The target was the ribonuclease P protein component from Cytophagales.

Target sequence: MGKFTFRKEERLIKEKQIQELFDKGSSFYLFPFKVFFMPGPEPLEHHQVLISVSKRNFKRAVDRNLIKRRMREAYRLQKQFLPEAPLMIGYIYAHKEILLFEEIKRRMLQSFKKIPKAPVKNSGSV

Starting minibinder sequence: SDEEMIEFNIRQALAFALYIFEREAAKEAAEAETEEERKFEFDHVLWFNVGGKDYELTFTLKKN

Backbone model:
Amino acid sequence: MGKFTFRKEERLIKEKQIQELFDKGSSFYLFPFKVFFMPGPEPLEHHQVLISVSKRNFKRAVDRNLIKRRMREAYRLQKQFLPEAPLMIGYIYAHKEILLFEEIKRRMLQSFKKIPKAPVKNSGSV
Amino acid sequence: SDEEMIEFNIRQALAFALYIFEREAAKEAAEAETEEERKFEFDHVLWFNVGGKDYELTFTLKKN
Repeated sequence: MGKFTFRKEERLIKEKQIQELFDKGSSFYLFPFKVFFMPGPEPLEHHQVLISVSKRNFKRAVDRNLIKRRMREAYRLQKQFLPEAPLMIGYIYAHKEILLFEEIKRRMLQSFKKIPKAPVKNSGSV
Repeated sequence: SDEEMIEFNIRQALAFALYIFEREAAKEAAEAETEEERKFEFDHVLWFNVGGKDYELTFTLKKN
């Protein structure tokens, strides 16, 4: 019988990284999504996107999979419209009905426009 | 290496998901009226890219 413990070097997240999430993470609501984002930490090279669907709102796996599939396709078609600097973006689908693909696509694009473009270092924001 | 970058992507995404999950789980549990509604489960899908290749990871977070 093996013993399963986290060694110090095997921990997923250091305390400092958690603090950075609280300090740098931002969120907003844009129907039908709760949207969370932060700058991708080094050495992240490309965007990460996380989709979350609660079982409380959608008890059937087929419904949750439909939401995830529609959001995957919307992201795939539109990810070129995100800023170039890597981001971590999280979506919670917060509506109790499954929107049509075109509406999900349109709302996701709107959410991209609320995310600031490339971070500014030692220069004024314009 | 690509393997190291894949591990990094997954570690960062799990931290992010746990952060979001704990915030939202607390809100939903406070609004629950039954034991069934207090059970909290999210399906997740993560998309990321390493070395020009797209990856998808699916997972479930549960709080009983």

All structures and binding effects described here were predicted by computation, and none was measured.

In the first trial, with R23A in the binder, the modelled complex seemed just as tightly bound as with the starting design. R23, in the binder's first helix, had only grazed target S27 and F36, and alanine made no lasting contact. A backbone hydrogen bond from binder E28 to target R56 was also lost. The starting design remained the template, meaning the best design so far, on which each trial was built and against which it was compared.

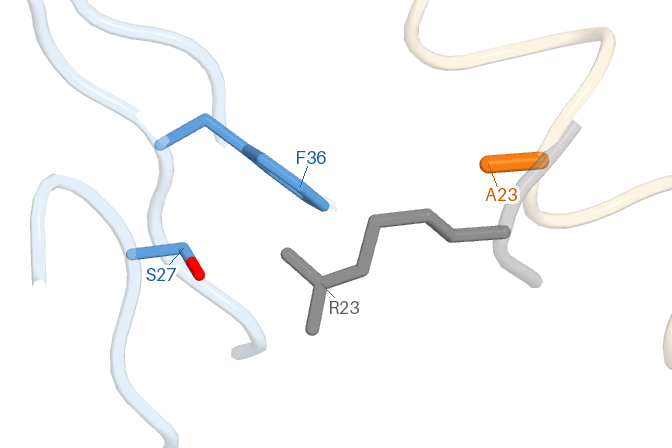
R23A beside target S27 and F36, with the old side chain in gray, the new one in orange and target residues in blue. The close-ups each come from a single predicted structure, whose polar contacts are dashed; a bond that most other predictions lack is treated as absent in the text.

In the model, R23E appeared to leave the binder no better or worse at binding the target. Like alanine, glutamate did not engage the target. Neither removing nor reversing the charge mattered, suggesting that position 23 contributed little in this template, which was retained.

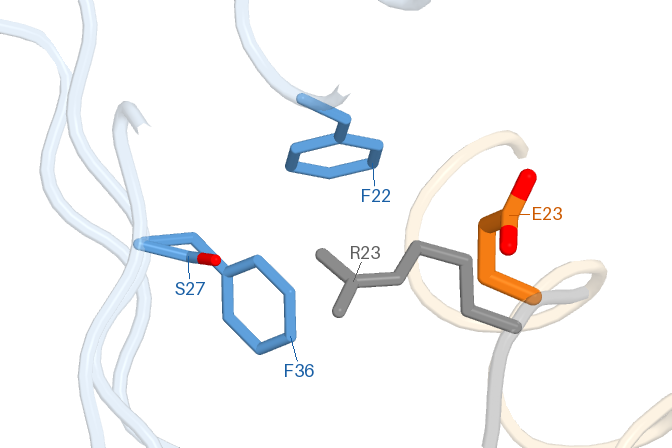
R23E with target F22, S27 and F36.

The complex formed with the binder bearing A15R/I20W was predicted to be about as tight as with the template. Binder A15 had lain at the fringe of target L21, whereas arginine formed a salt bridge with target E15 and rested against F22. Binder I20 had contacted target F36 and I92, but tryptophan kept only F36. Contacts from binder Q12, E28 and F42 to target P41, R56 and V53, respectively, also disappeared. Gains and losses may have cancelled, and neither substitution was kept.

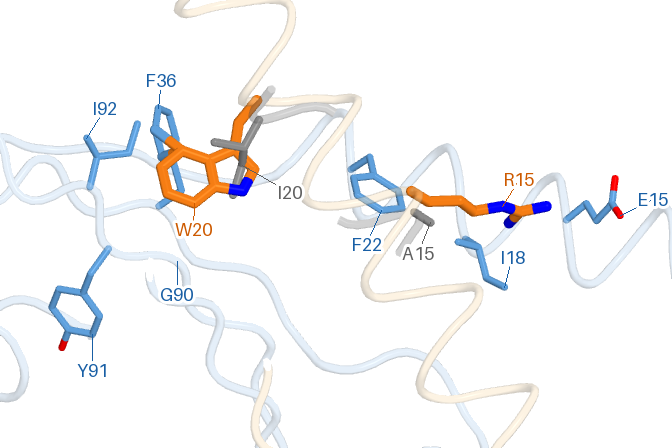
A15R/I20W with target residues including E15, F22, F36 and I92.

Once the binder acquired F16R/L46V, the complex was expected to be far less stable. Binder F16 had extended from the helix onto a hydrophobic patch of target F36, M88 and I89. Arginine instead lay against target I18, G40, P41 and M88 and hydrogen-bonded to the backbone of P39. The binder shifted, with its M5 leaving target P43 and its F8 leaving target E42 and P43, although its I20 reached target F22. At position 46, in the binder's first strand, both side chains contacted target Q48. Replacing an aromatic ring with a charge at a nonpolar patch was the likelier cause, but F16R was not tested alone. The pair was discarded.

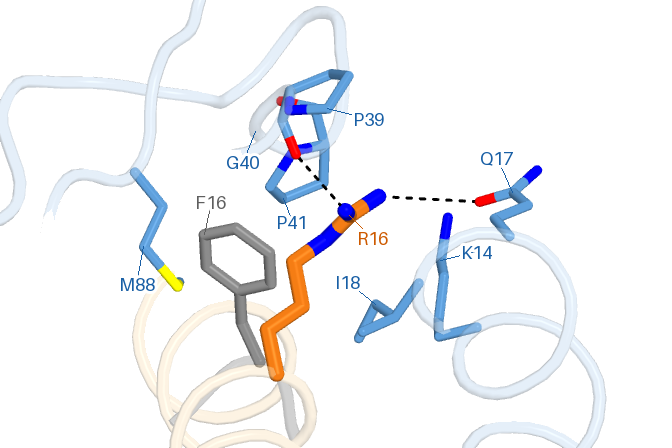
F16R, with the old binder laid onto the new pose, near target I18, P39, G40, P41 and M88.

For the I10P variant, predicted binding at the interface was far worse. Neither isoleucine nor proline at this helical position made a persistent target contact. Nearby, however, binder F8 lost its packing against the target loop at E42, P43 and L44. New contacts from binder Y19 to target L21 and from binder R23 to target S27 and F36 evidently did not compensate. Proline lacks the amide hydrogen needed for helical hydrogen bonding, so it probably distorted the segment that presented F8. The template was unchanged.

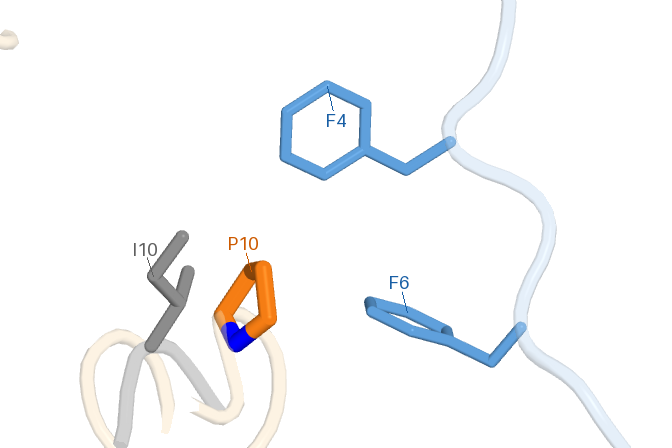
I10P with target F4 and F6.

With W47L, the modelled complex seemed more tightly bound. Tryptophan, in the binder's first strand, had contacted target V49, I51, M71, R72 and Y75. Leucine packed only against R72 and Y75 but preserved the backbone hydrogen bond with V49. Elsewhere, binder R23 gained a hydrogen bond to target S27 and contact with F36, while binder V45 lost target I51 and binder E28 lost its backbone hydrogen bond to target R56. The contacts did not readily explain the improvement, although a smaller side chain may have fitted more easily against the target helix. The W47L variant became the template.

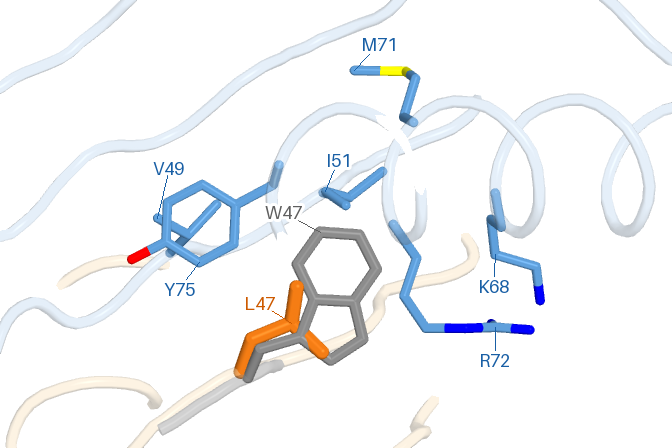
W47L with target V49, I51, M71, R72 and Y75.

In the model, A13G/V45L appeared to make the binder better at binding the target. Binder A13 had only brushed target Q48 and M88, whereas glycine made a backbone hydrogen bond to Q48. In the strand, leucine kept valine's backbone pairing with target I51 and extended its packing from K68 to I51 and R72. Binder A17 and L46 both reached target L50, perhaps reflecting a closer approach. The binder K39 backbone gained a hydrogen bond to target R56, and binder R23 lost its bond to target S27. Neither substitution was tested alone, and both entered the template.

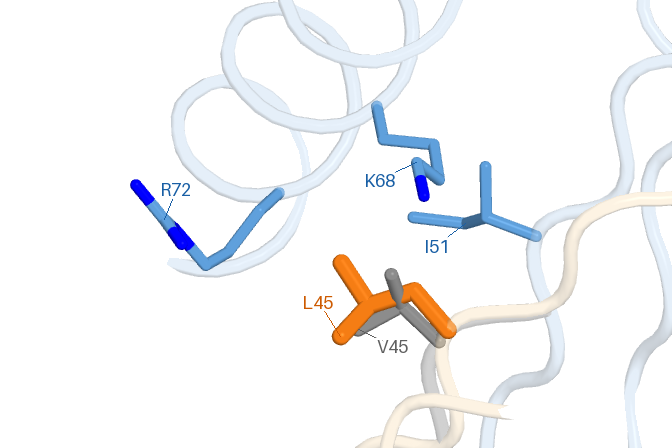
V45L with target I51, K68 and R72.

The complex with the binder bearing F40L/F42Y was computed to be no tighter or looser than with the template. Both positions lay in the binder's first strand. F40 had made marginal contact with target R56, and leucine made no steady contact. Binder F42 had covered target S52, V53, S54 and I92, of which tyrosine retained S54 and I92. Some packing here therefore seemed dispensable. The substitutions were not carried forward.

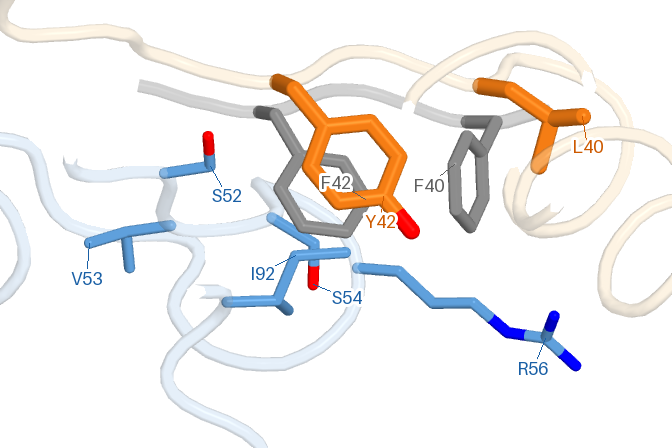
F40L/F42Y with target S52, V53, S54, R56 and I92.

With the binder carrying Y19V/F42W, the complex was expected to be as stable as before. Binder Y19 had packed against target F22 and hydrogen-bonded to its backbone. Valine gave up that bond but contacted target E15, I18, Q19 and F22. Tryptophan at position 42 met the same residues as phenylalanine, so its larger ring found no new partners. Binder E7 and F8 gained contacts near the target's N-terminus, while binder E37 and K39 lost backbone hydrogen bonds to target R56. The template was retained.

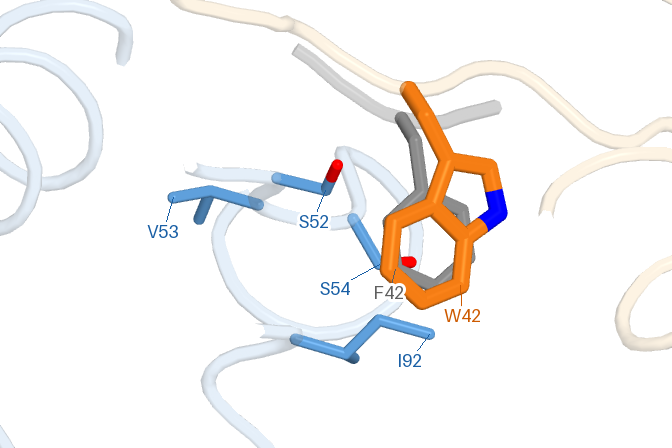
F42W with target S52, V53, S54 and I92.

For the Q12L/K27E variant, the interface was predicted to bind no differently. In the binder helix, leucine kept the contacts of Q12 with target P41 and M88 and added L44. Binder K27 had sat near the similarly charged target K34, with which glutamate formed a salt bridge. Both changes looked chemically favorable, so the contacts did not account for the lack of benefit. Neither was adopted.

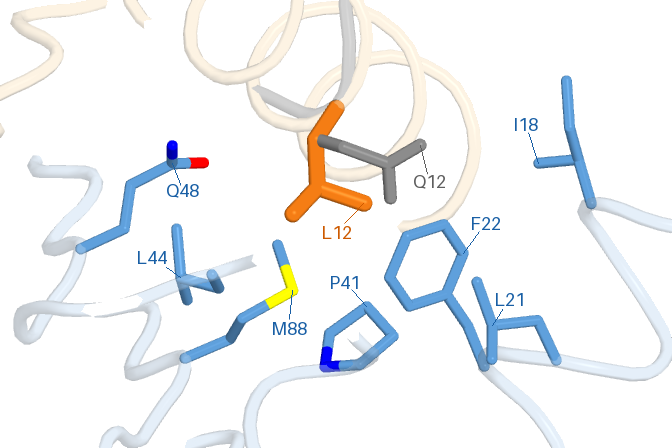
Q12L with target residues including P41, L44 and M88.

With E28A/F42M, the overall complex seemed more tightly bound in the prediction. Binder E28 had formed a salt bridge from the helix to target R56, which alanine scarcely reached. Methionine at position 42 kept target S52 and S54 but not V53 or I92. Binder F16 gained contact with target L50 as binder F59 lost it, binder F40 settled against target S54, and binder K39 lost its backbone hydrogen bond to target R56. The flexible methionine or the smaller alanine may have let neighboring residues seat better, but their effects could not be separated. Both joined the template.

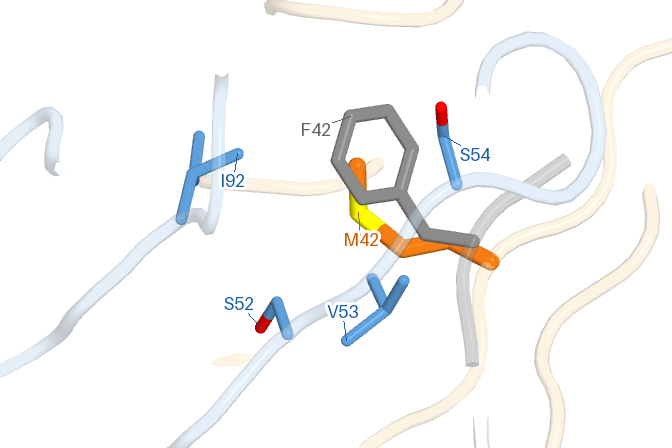
F42M with target S52, V53, S54 and I92.

In the model, L45V/L46V appeared to leave the binder no better or worse at binding. Valine at position 45 lost side-chain contact with target I51 but kept the backbone pairing and the packing against K68 and R72. Valine at position 46 kept target Q48 and lost L50. Tolerance of these shorter side chains hinted that V45L had not driven the earlier gain, nor L46V the earlier loss, although the surrounding sequence differed. The template kept both leucines.

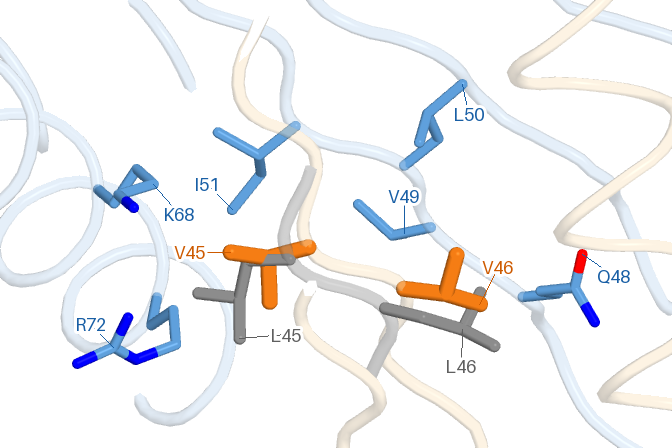
L45V/L46V with target Q48, L50, I51, K68 and R72.

The complex formed with the K39S binder was predicted to be as tight as with the template. Lysine, in the binder loop before the first strand, had only skimmed target R56, and serine made no sustained contact. There was apparently little to lose at this position, and the substitution was not kept.

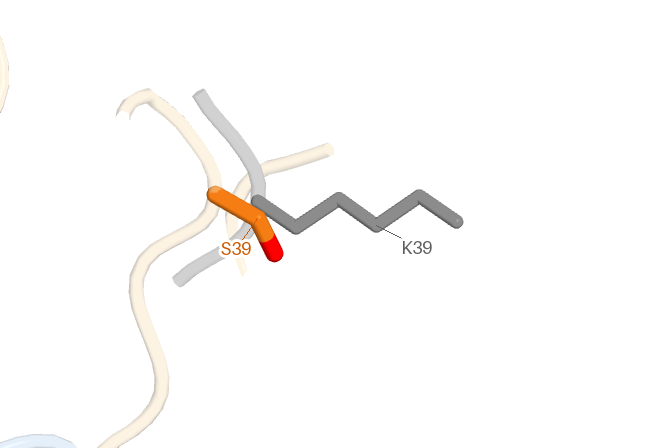
K39S, with no target residue near enough to be drawn.

Once the binder acquired E4Y/Q12F, the complex was expected to remain about as stable. Binder E4 had made slight contact with target K3, and tyrosine found no steady partner. Phenylalanine at position 12 kept glutamine's contacts with target P41 and M88 and added I18. As with leucine earlier, extra hydrophobic surface here brought no evident advantage, and the template stood.

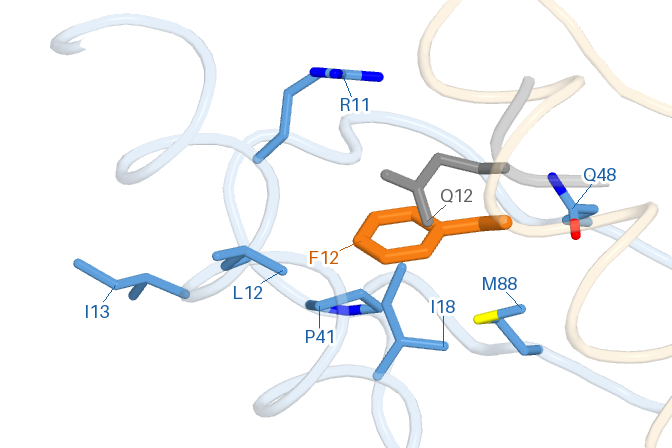
Q12F with target residues including I18, P41 and M88.

For the L47Q variant, computed binding was essentially unchanged. Glutamine lost leucine's packing against target R72 and Y75 but maintained the backbone hydrogen bond with V49, while binder F48 gained contact with target Q48. This suggested that the benefit of W47L owed more to removing tryptophan than to any particular leucine contact. L47 stayed in the template.

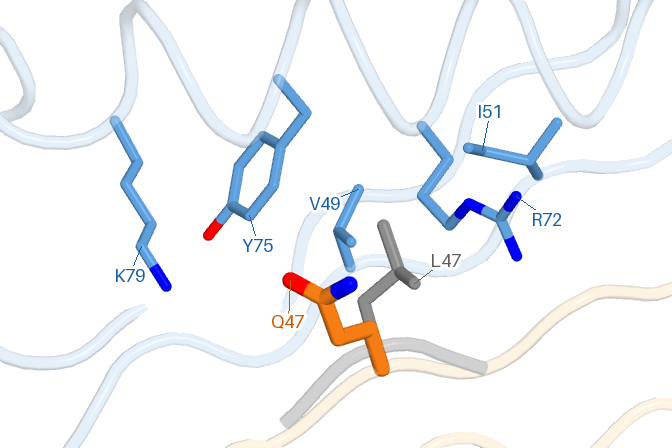
L47Q with target V49, I51, R72, Y75 and K79.

With L45E, the modelled complex seemed just as tightly bound. Glutamate preserved the backbone pairing with target I51 and the contact with R72, exchanging leucine's packing against I51 and K68 for a salt bridge with R72. This partly hydrophobic, partly basic site apparently accepted either kind of side chain. The substitution was not adopted.

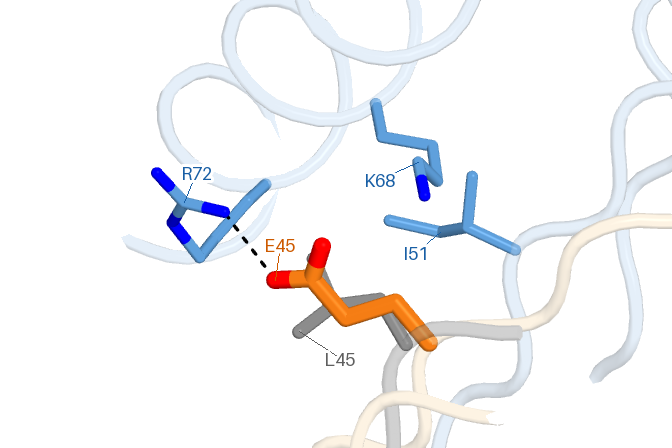
L45E with target I51, K68 and R72.

The best design overall carried A13G/E28A/F42M/V45L/W47L. It was predicted to bind far better than the starting design, and its interface was modelled with confidence.

Final minibinder sequence: SDEEMIEFNIRQGLAFALYIFEREAAKAAAEAETEEERKFEMDHLLLFNVGGKDYELTFTLKKN

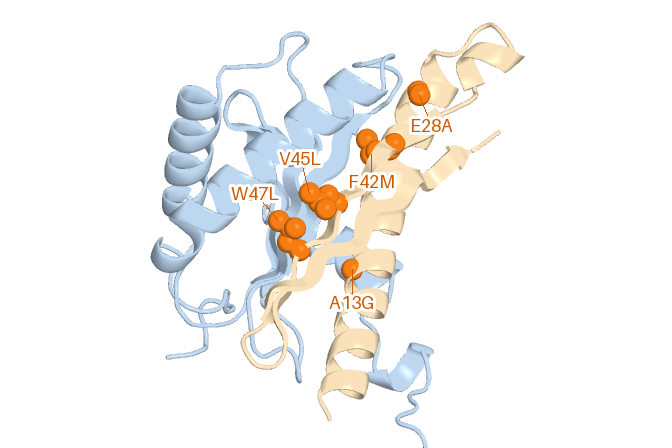
The whole final complex, with the target in pale blue, the binder in pale orange and the side chains that differ from the start as orange spheres.

For this target, the predictions favored a binder strand paired with the target's strand, alongside a helix covering the adjacent hydrophobic surface. The backbones of binder positions 41, 43, 45 and 47 bonded to target K55, V53, I51 and V49, respectively. Acidic binder residues met the surrounding basic target residues (E24 with K34, E41 with K55, D43 with R64 and K68, D54 with K79, and E56 with R72), although none of these was varied. Along the strand, position 47 favored leucine or glutamine over tryptophan, position 45 accepted leucine, valine or glutamate, and methionine at 42 was favored together with alanine at 28.

In the helix, the favored design placed nonpolar side chains on the target: binder F8 on the target loop from E42 to L44, binder F16 on the patch around target F36, L50 and M88, and binder I20 on target F36 and I92. Glycine at binder position 13 was favored in combination with V45L, whereas changes at 12, 23 and 39 brought no predicted gain. The predictions argued most strongly against proline within the helix and, with the caveat that it was tested in a pair, against a charged residue in place of binder F16.